# A nanobody against a cytosolic fatty-acid binding protein

The site poses a mixed chemical problem: hydrophobic side chains on a helical segment lie beside loops and strands bearing acidic, basic and hydroxyl groups. Covering a nonpolar surface is generally favorable, but any polar group buried along with it needs a replacement for the water it loses. The target is a cytosolic fatty-acid binding protein domain-containing protein from Archelosauria, and the binder is a 123-residue nanobody.

Target sequence: MVDAFVGTWKLVDTNNFDEYMKALGVGFATRQVAGFTKPTTIIELDGDKVTVKTQSTFKNTEITFKLGEEFDETTADDRHVKSLVTLDGGKLIHVQKWEGKETSLVRELKDGKLVLTLTMGNVVSTRTYEKAT

Starting binder: EVQLVESGGGLVQPGGSLTLSCAASGFTVSSHLMAWYRQAPGKKRELVAYIVKDGATGYMDSVKGRFTISRDNAKNSVYLQMNSLRAEDTAVYYCAKIDFGPLGYNGGDKAYWGQGTLVTVSS

A model of the two together, with the target as the first chain:
Amino acid sequence: MVDAFVGTWKLVDTNNFDEYMKALGVGFATRQVAGFTKPTTIIELDGDKVTVKTQSTFKNTEITFKLGEEFDETTADDRHVKSLVTLDGGKLIHVQKWEGKETSLVRELKDGKLVLTLTMGNVVSTRTYEKAT
Amino acid sequence: EVQLVESGGGLVQPGGSLTLSCAASGFTVSSHLMAWYRQAPGKKRELVAYIVKDGATGYMDSVKGRFTISRDNAKNSVYLQMNSLRAEDTAVYYCAKIDFGPLGYNGGDKAYWGQGTLVTVSS
Repeated sequence: MVDAFVGTWKLVDTNNFDEYMKALGVGFATRQVAGFTKPTTIIELDGDKVTVKTQSTFKNTEITFKLGEEFDETTADDRHVKSLVTLDGGKLIHVQKWEGKETSLVRELKDGKLVLTLTMGNVVSTRTYEKAT
Repeated sequence: EVQLVESGGGLVQPGGSLTLSCAASGFTVSSHLMAWYRQAPGKKRELVAYIVKDGATGYMDSVKGRFTISRDNAKNSVYLQMNSLRAEDTAVYYCAKIDFGPLGYNGGDKAYWGQGTLVTVSS
């Protein structure tokens, strides 16, 4: 099931991302720059270790984790969070917790596309990626 | 201490050109995301152009092909070349150093701004 997410994925659509970033506390100047970028997400699997890379002209990030095991993450917007990634119902569910707050990043495959759903409180954003390779 | 000083604004006719300069001190421009923003009367401040650490640039659609952001690392300065100026380009232009810190407050920027330089495009 995680194997299906493996690949290089390019952003092709986005919805409500500015409001999601605002809910995270990302400042106005940064949100405008981030909103102009179209990142590539690379997902790799090596045994039981999953690596998710996000690459753009703006910022690059990389995390490596095992499903069900909490890990420390420094996010693109420079939060220091406790992260847990699980697989449930064909969805790759990533929860970040910091300072009593929580956000989720849920990846699922729909019609051959990778759909990333970002949730912070009442704010929901979707970002859609297509496979490049 | 971080300081950004914009200059080069002025009155110009439609179709004219101006070069804005941003002299930086207290940090190295080539190590940071630098940007130009503008604020027209009665409007919200908006991104015009940015240049990131590795030299990649971005522009708002209405200025693509007319404006060019650049930097001079030896002078620790950022520039905005504005060509084919239009009345709608009239605004106060701000240089910004955009910083990602752990202190991102709700509704606040972790950004350092200059004082701004006024560009007026009018016949």

Every structure and binding outcome here is computed, with no measurement behind it. Numbering runs sequentially along each chain and follows no antibody scheme.

At the start, binder framework residues Tyr37, Leu47 and Met60, with Tyr50 of CDR2, cover the target helix from Ala29 to Phe36. Binder Leu33 in CDR1 and Phe100 in CDR3 meet target Phe58. All mutations are in the binder, and each mutant is compared with the working design, the best so far.

## CDR2 and CDR3 around the target helix

G104L and A111I in CDR3: predicted binding is down against the working design. Leu104 reaches target Arg79, and Ile111 covers target Phe28 and Ala29, where the smaller residues only grazed the surface. However, binder Tyr37 and Leu47 lose their hydrogen bonds to the helix, which may outweigh the new packing. Neither mutation is kept.

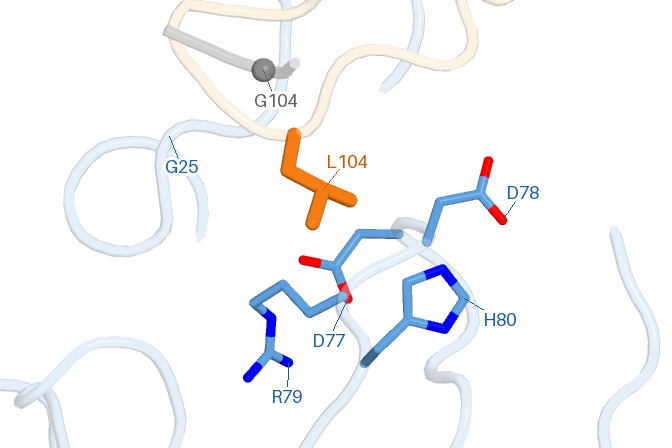
G104L near target Gly25 and Asp77 to His80, with the old side chain gray, the new one orange and target residues blue. In every panel, a dashed line is a polar contact in that particular model; a bond that most other predictions lack is treated as absent in the text.

The mutant with V52T in CDR2 and K110I in CDR3 is predicted to bind more weakly than the working design. Val52 brushes target Thr57 and Phe58, whereas threonine brushes only Thr57, and position 110 has no lasting contact either way. These small differences do not explain the loss. Both are dropped.

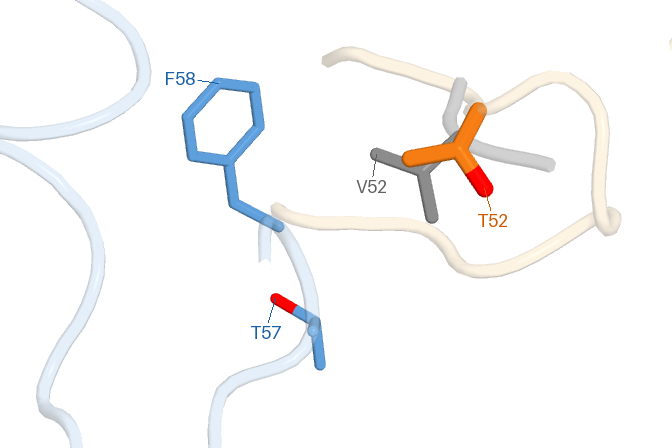
V52T beside target Thr57 and Phe58.

A56S in CDR2 with G108A in CDR3 seems to do nothing to predicted binding. Ser56 sits more firmly on target Thr57 than alanine did, while Ala108 gives up glycine's faint contact with target Gly25 to Gly27. The effects may cancel, and the working design stands.

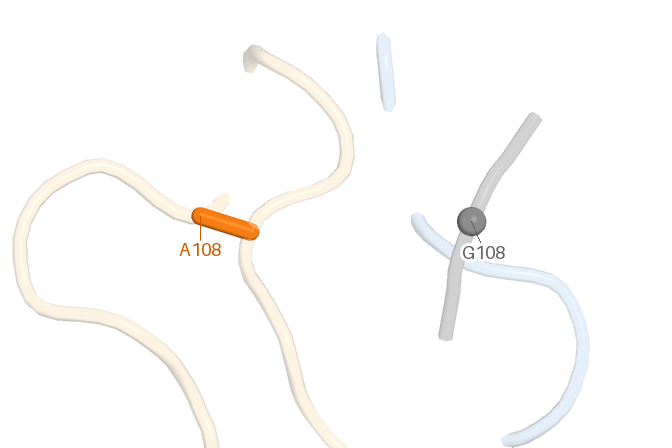
G108A, with the old binder laid onto the new pose and no target residue near enough to draw.

The short version for Y59I in CDR2 with F100R in CDR3: no change in expected binding. Position 59 loses a glancing contact with target Phe36. Arg100 leaves the phenylalanine's partners, target Thr30 and Phe58, for Asp78, whose opposite charge may compensate. The pair is not adopted.

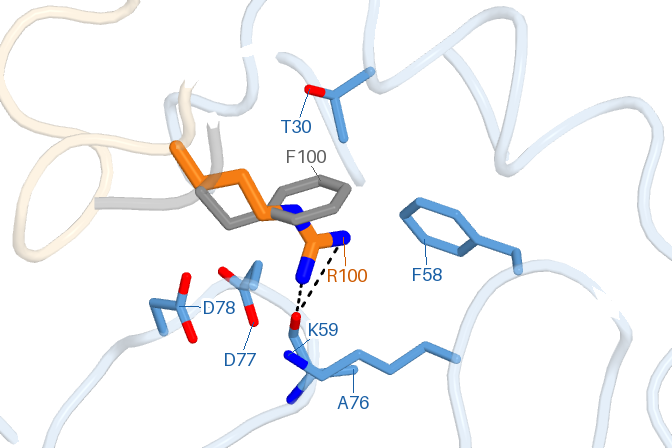
F100R among target Thr30, Phe58, Lys59 and Ala76 to Asp78.

The computed binding call for Y50I in CDR2 with G101E in CDR3 is a loss. The mutant has no reliable pose and is discarded. Tyr50 had rested on target Val33 and Gly101 lay near target Asp78, so lost aromatic packing and repulsion between acids are both plausible causes.

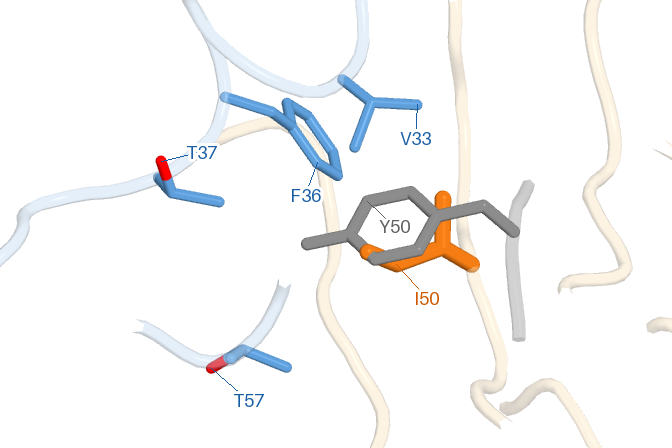
Y50I with target Val33, Phe36, Thr37 and Thr57.

The CDR3 mutant G104A, Y105D and A111E is predicted to associate less readily than the working design. The original residues skim target Gly25 and Ala29, but their replacements cannot be placed with confidence. The added carboxylates may be costly to strip of water. The starting sequence remains the working design.

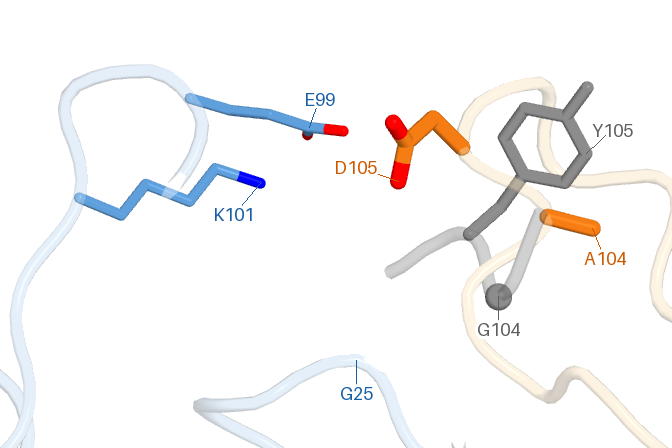
Y105D and G104A with target Gly25, Glu99 and Lys101.

## The helix face from Phe28 to Phe36

G58D in CDR2 with G104L and N106R in CDR3: predicted binding is up. Asp58 lies against target Phe36, where glycine made no lasting contact, and binder Arg45 gains target Phe28. Positions 104 and 106 lose their light touch around target Gly25. The contacts point toward Asp58, but the mutations are not tested separately, and all three enter the working design.

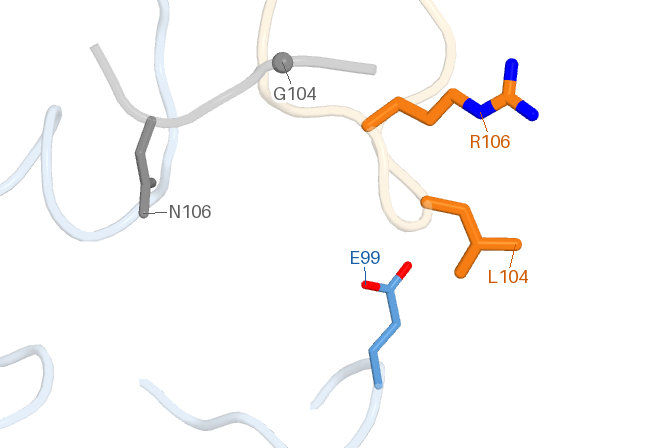
N106R and G104L near target Glu99, with the old binder laid onto the new pose.

Against this working design, the mutant with K53G in CDR2 and A111I in CDR3 is predicted to bind far more tightly. Ile111 covers target Phe28 and Ala29, a nonpolar patch that alanine hardly reached, while position 53 stays out of contact. The pose shifts: binder Leu33 moves from target Phe58 to Val33, binder Tyr50 gains target Phe36, and binder Asp61 forms a salt bridge with target Lys38. Binder Tyr37 releases target Ala29. Since A111I also appears in an earlier losing mutant, any benefit probably depends on its surroundings. Both mutations are kept.

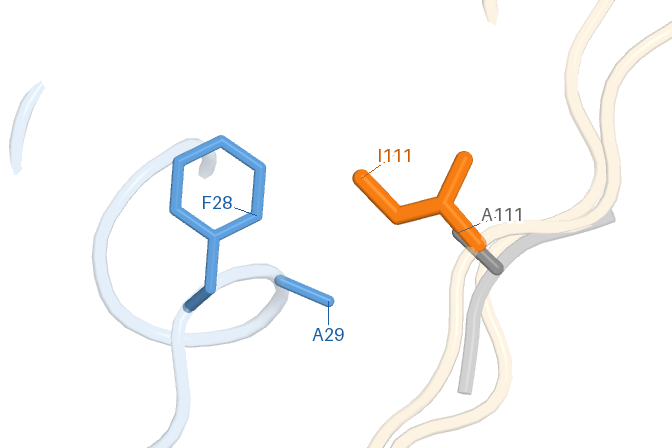
A111I at target Phe28 and Ala29, with the old binder laid onto the new pose.

Combining N106 restoration (R106N) with G107A and I111A in CDR3 seems to hurt predicted binding badly. Ala111 gives up the isoleucine's packing, and positions 106 and 107 lose faint contacts around target Gly25. The pose shifts again, restoring the early framework hydrogen bonds but breaking the links from binder Asp61 to target Lys38 and from binder Asp109 to the target Phe28 backbone. This fits a role for Ile111 in setting the pose, without isolating it. The mutant is dropped.

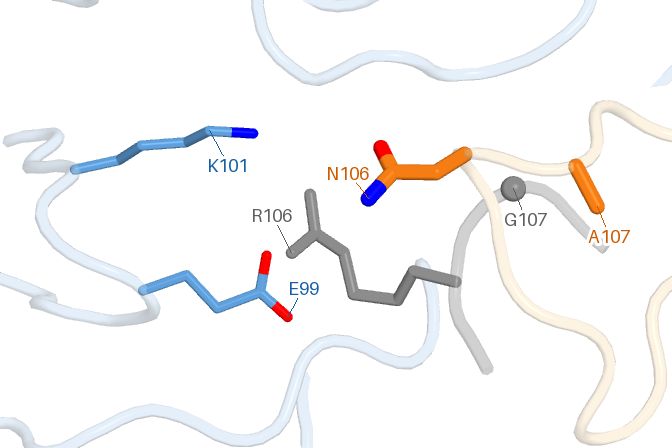
R106N and G107A near target Glu99 and Lys101, with the old binder laid onto the new pose.

## CDR3 between target Phe58 and Asp78

The short version for Y59R in CDR2 with F100R and L104I in CDR3: much worse expected binding. Phe100 spans target Thr30, Val33 and Phe58, whereas arginine keeps only Phe58 and brings its positive charge close to target Lys59. Contacts at 59 and 104 are marginal, but binder Asp109 loses its bond to target Phe28. F100R was tolerated in an earlier mutant where it reached target Asp78, so its cost may depend on where the charge lands. Nothing is kept.

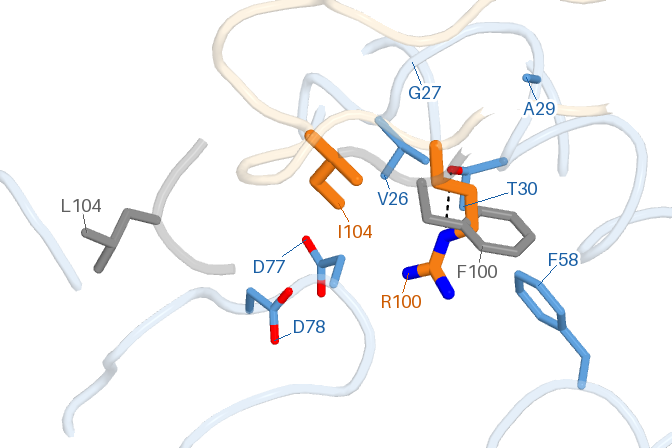
F100R and L104I with target residues including Thr30, Phe58, Asp77 and Asp78.

The computed binding call for P102L alone in CDR3 is a gain. Proline had no stable contact and leucine merely grazes target Asp78, while binder Tyr37 gains a hydrogen bond to target Gln32. The benefit is probably indirect: removing proline's backbone restraint may let neighboring loop residues settle onto the target. Leu102 joins the working design.

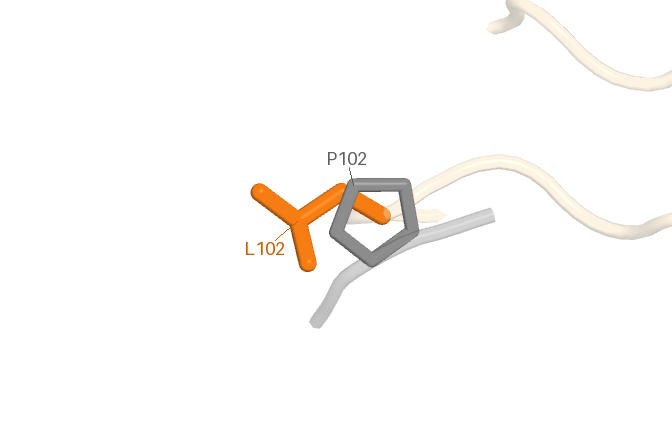
P102L, with no target residue near enough to draw.

## The helix tip and the flanking target loops

The mutant with D58S in CDR2 and Y105F and D109K in CDR3 is predicted to associate far less readily. It has no trustworthy pose and is rejected. In the working design, binder Asp58 hydrogen-bonds to target Thr57, and binder Tyr105 to target Glu99. Binder Asp109 bonds to the backbone of target Phe28, Ala29 and Thr30, as suits a carboxylate capping the start of a helix. Lysine cannot accept those bonds and phenylalanine lacks tyrosine's hydroxyl, so several losses may add up.

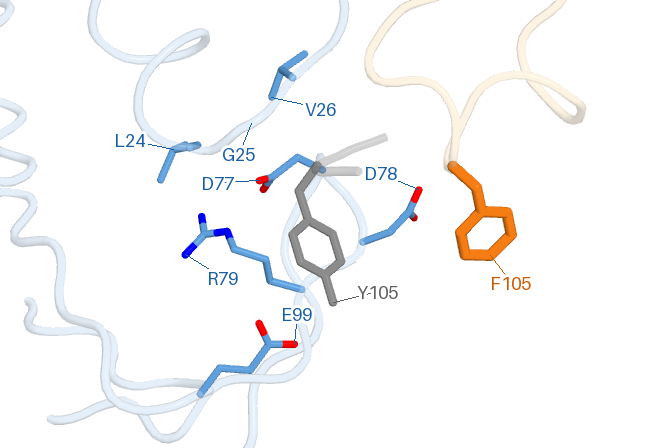
Y105F laid onto the earlier design's pose, near target Gly25, Asp77 to Arg79 and Glu99.

F100H, L104H and G107E in CDR3: predicted binding is down. His100 retains target Thr30 and Phe58 but loses Val33. Leu104 had rested on target Thr30 and Asp77, with a backbone hydrogen bond to Asp78, while histidine moves to Arg79. Glu107 loses glycine's backbone bond to target Gly25, and binder Tyr105 leaves target Asp77 and Asp78. The loop appears to lose its seating, and the working design is unchanged.

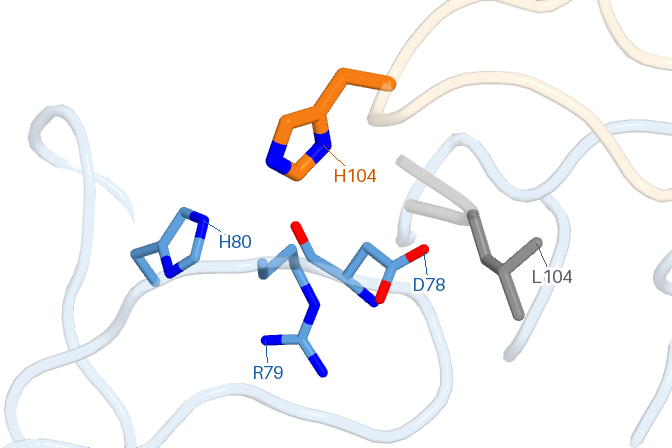
L104H near target Asp78, Arg79 and His80, with the old binder laid onto the new pose.

The mutant with Y50I and A56S in CDR2 and D109S in CDR3 is predicted to bind far more weakly. Tyr50 covers target Val33, Phe36, Thr37 and Thr57 and hydrogen-bonds to Thr57, but isoleucine reaches only Phe36. Ser109 still bonds to the helix backbone, yet loses target Thr30 and Gly27 and carries no charge. Ser56 loosens from target Thr57. Since A56S featured in a neutral mutant, positions 50 and 109 are the likelier causes. None is retained.

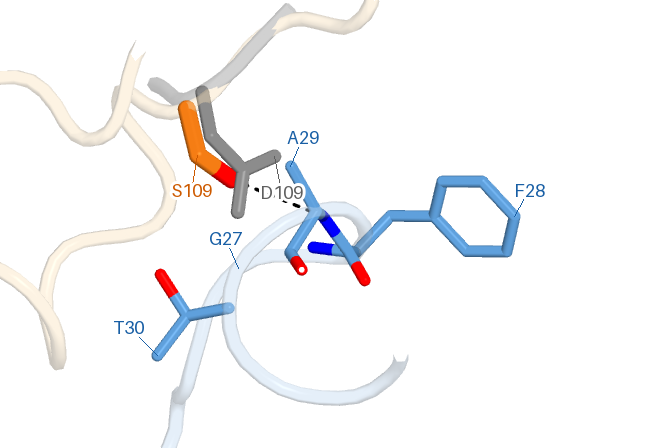
D109S beside target Gly27, Phe28, Ala29 and Thr30.

I98V with Y105W in CDR3 seems to hurt modelled binding severely. Val98 sits more closely on target Ala29 than isoleucine did. Trp105 still touches target Asp77, but loses tyrosine's backbone bond there, its packing on Asp78 and Arg79, and its bond to Glu99. Binder Leu103 and Leu104 also lose contacts with target Asp78. The larger ring, lacking a hydroxyl, may fit poorly here. The pair is set aside.

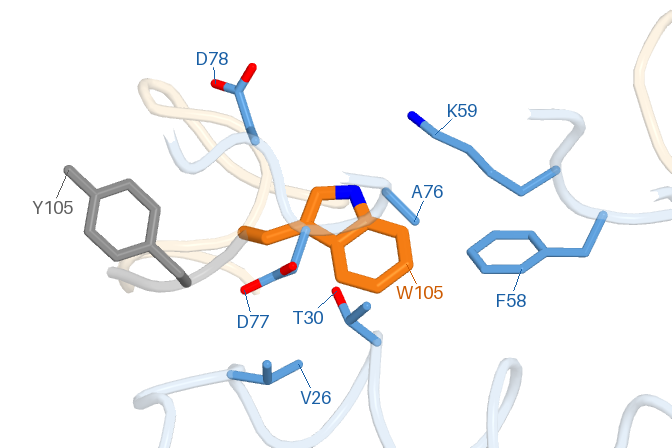
Y105W with target residues including Thr30, Phe58 and Ala76 to Asp78.

The short version for Y50K and D58G in CDR2 with Y105D in CDR3: much worse expected binding. No dependable pose emerges. The mutations remove the side chains that hydrogen-bond to target Thr57, along with broad aromatic packing, and could place an acid beside target Asp77, Asp78 and Glu99. Any of these might contribute, and the working design stays.

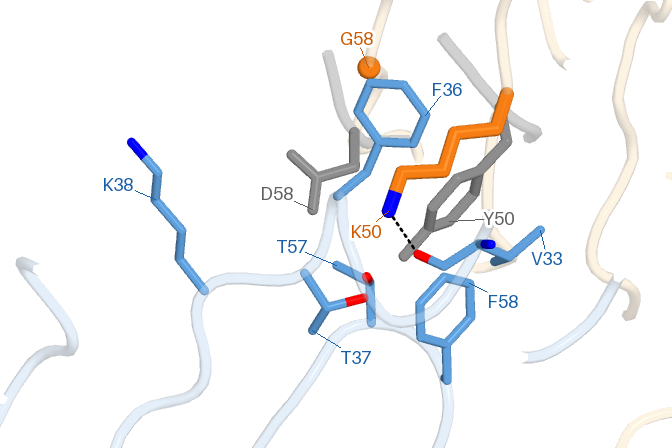
Y50K and D58G with target Val33, Phe36 to Lys38, Thr57 and Phe58.

The computed binding call for L104R alone in CDR3 is a loss. Despite the nearby acids, arginine only skims target Asp78 and His80, giving up leucine's fit against Thr30 and Asp77. Binder Tyr105 also detaches from target Asp77 and Asp78, suggesting that leucine helps position its neighbor. Leu104 stays.

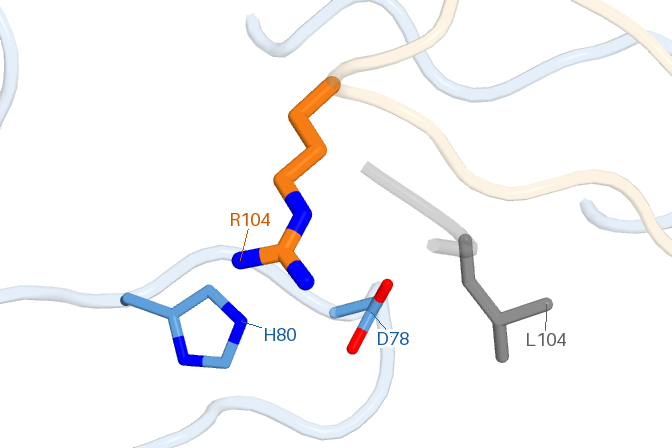
L104R near target Asp78 and His80, with the old binder laid onto the new pose.

The CDR3 mutant Y105L is predicted to associate less readily than the working design. Leucine holds none of tyrosine's contacts, and binder Leu104 slips off target Thr30 and Asp77. Binder Arg106 gains a salt bridge with target Asp77 but also approaches the like charge of target Arg79. Hydrophobicity alone appears insufficient at 105, and tyrosine is retained.

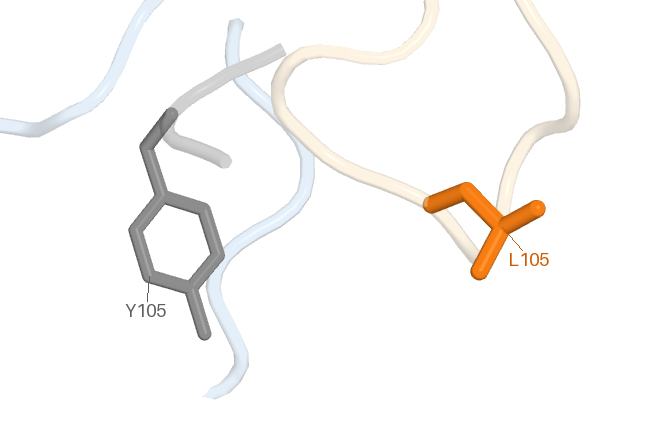
Y105L, with the old binder laid onto the new pose and no target residue near enough to draw.

## The whole interface

The best design carries K53G, G58D, P102L, G104L, N106R and A111I. Its interface is modelled with confidence, and its predicted binding is far better than that of the starting binder.

Final binder: EVQLVESGGGLVQPGGSLTLSCAASGFTVSSHLMAWYRQAPGKKRELVAYIVGDGATDYMDSVKGRFTISRDNAKNSVYLQMNSLRAEDTAVYYCAKIDFGLLLYRGGDKIYWGQGTLVTVSS

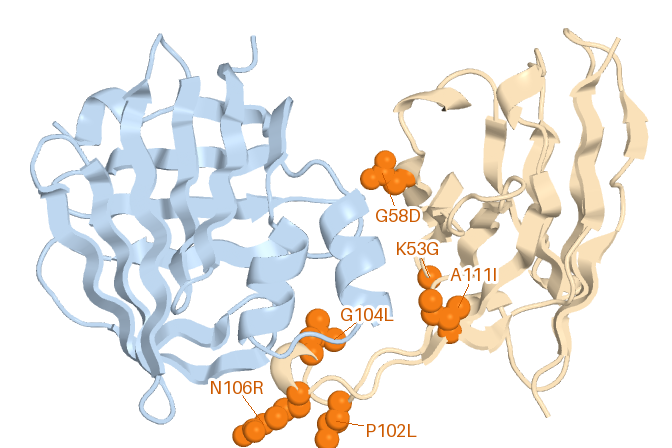
The final complex, with the target pale blue, the binder pale orange and side chains that differ from the start as orange spheres.

The predictions favor nonpolar cover along the target helix: binder Ile111 on Phe28 and Ala29, binder Phe100 across Thr30, Val33 and nearby Phe58, binder Leu33 on Val33, and binder Leu47 and Met60 on Phe36. Binder Tyr50 and Asp58 combine packing on target Phe36 with hydrogen bonds to target Thr57.

For the polar surface, they favor an aspartate at binder position 109 to cap the helix, and tyrosine at 105 to lie along target Asp77 to Arg79 and bond to Glu99. Salt bridges join binder Asp61 to target Lys38 and binder Arg106 to target Glu99. Within CDR3, leucine is preferred at 102 and 104, and glycine at 107 allows backbone contact with target Gly25. Only the preferences at 102, 104 and 105 rest on single mutations.

In this pose, the predictions argue against positive charge at binder positions 100, 104 or 109, against shrinking 111, and against replacing Tyr50 or Tyr105, even with another hydrophobic residue.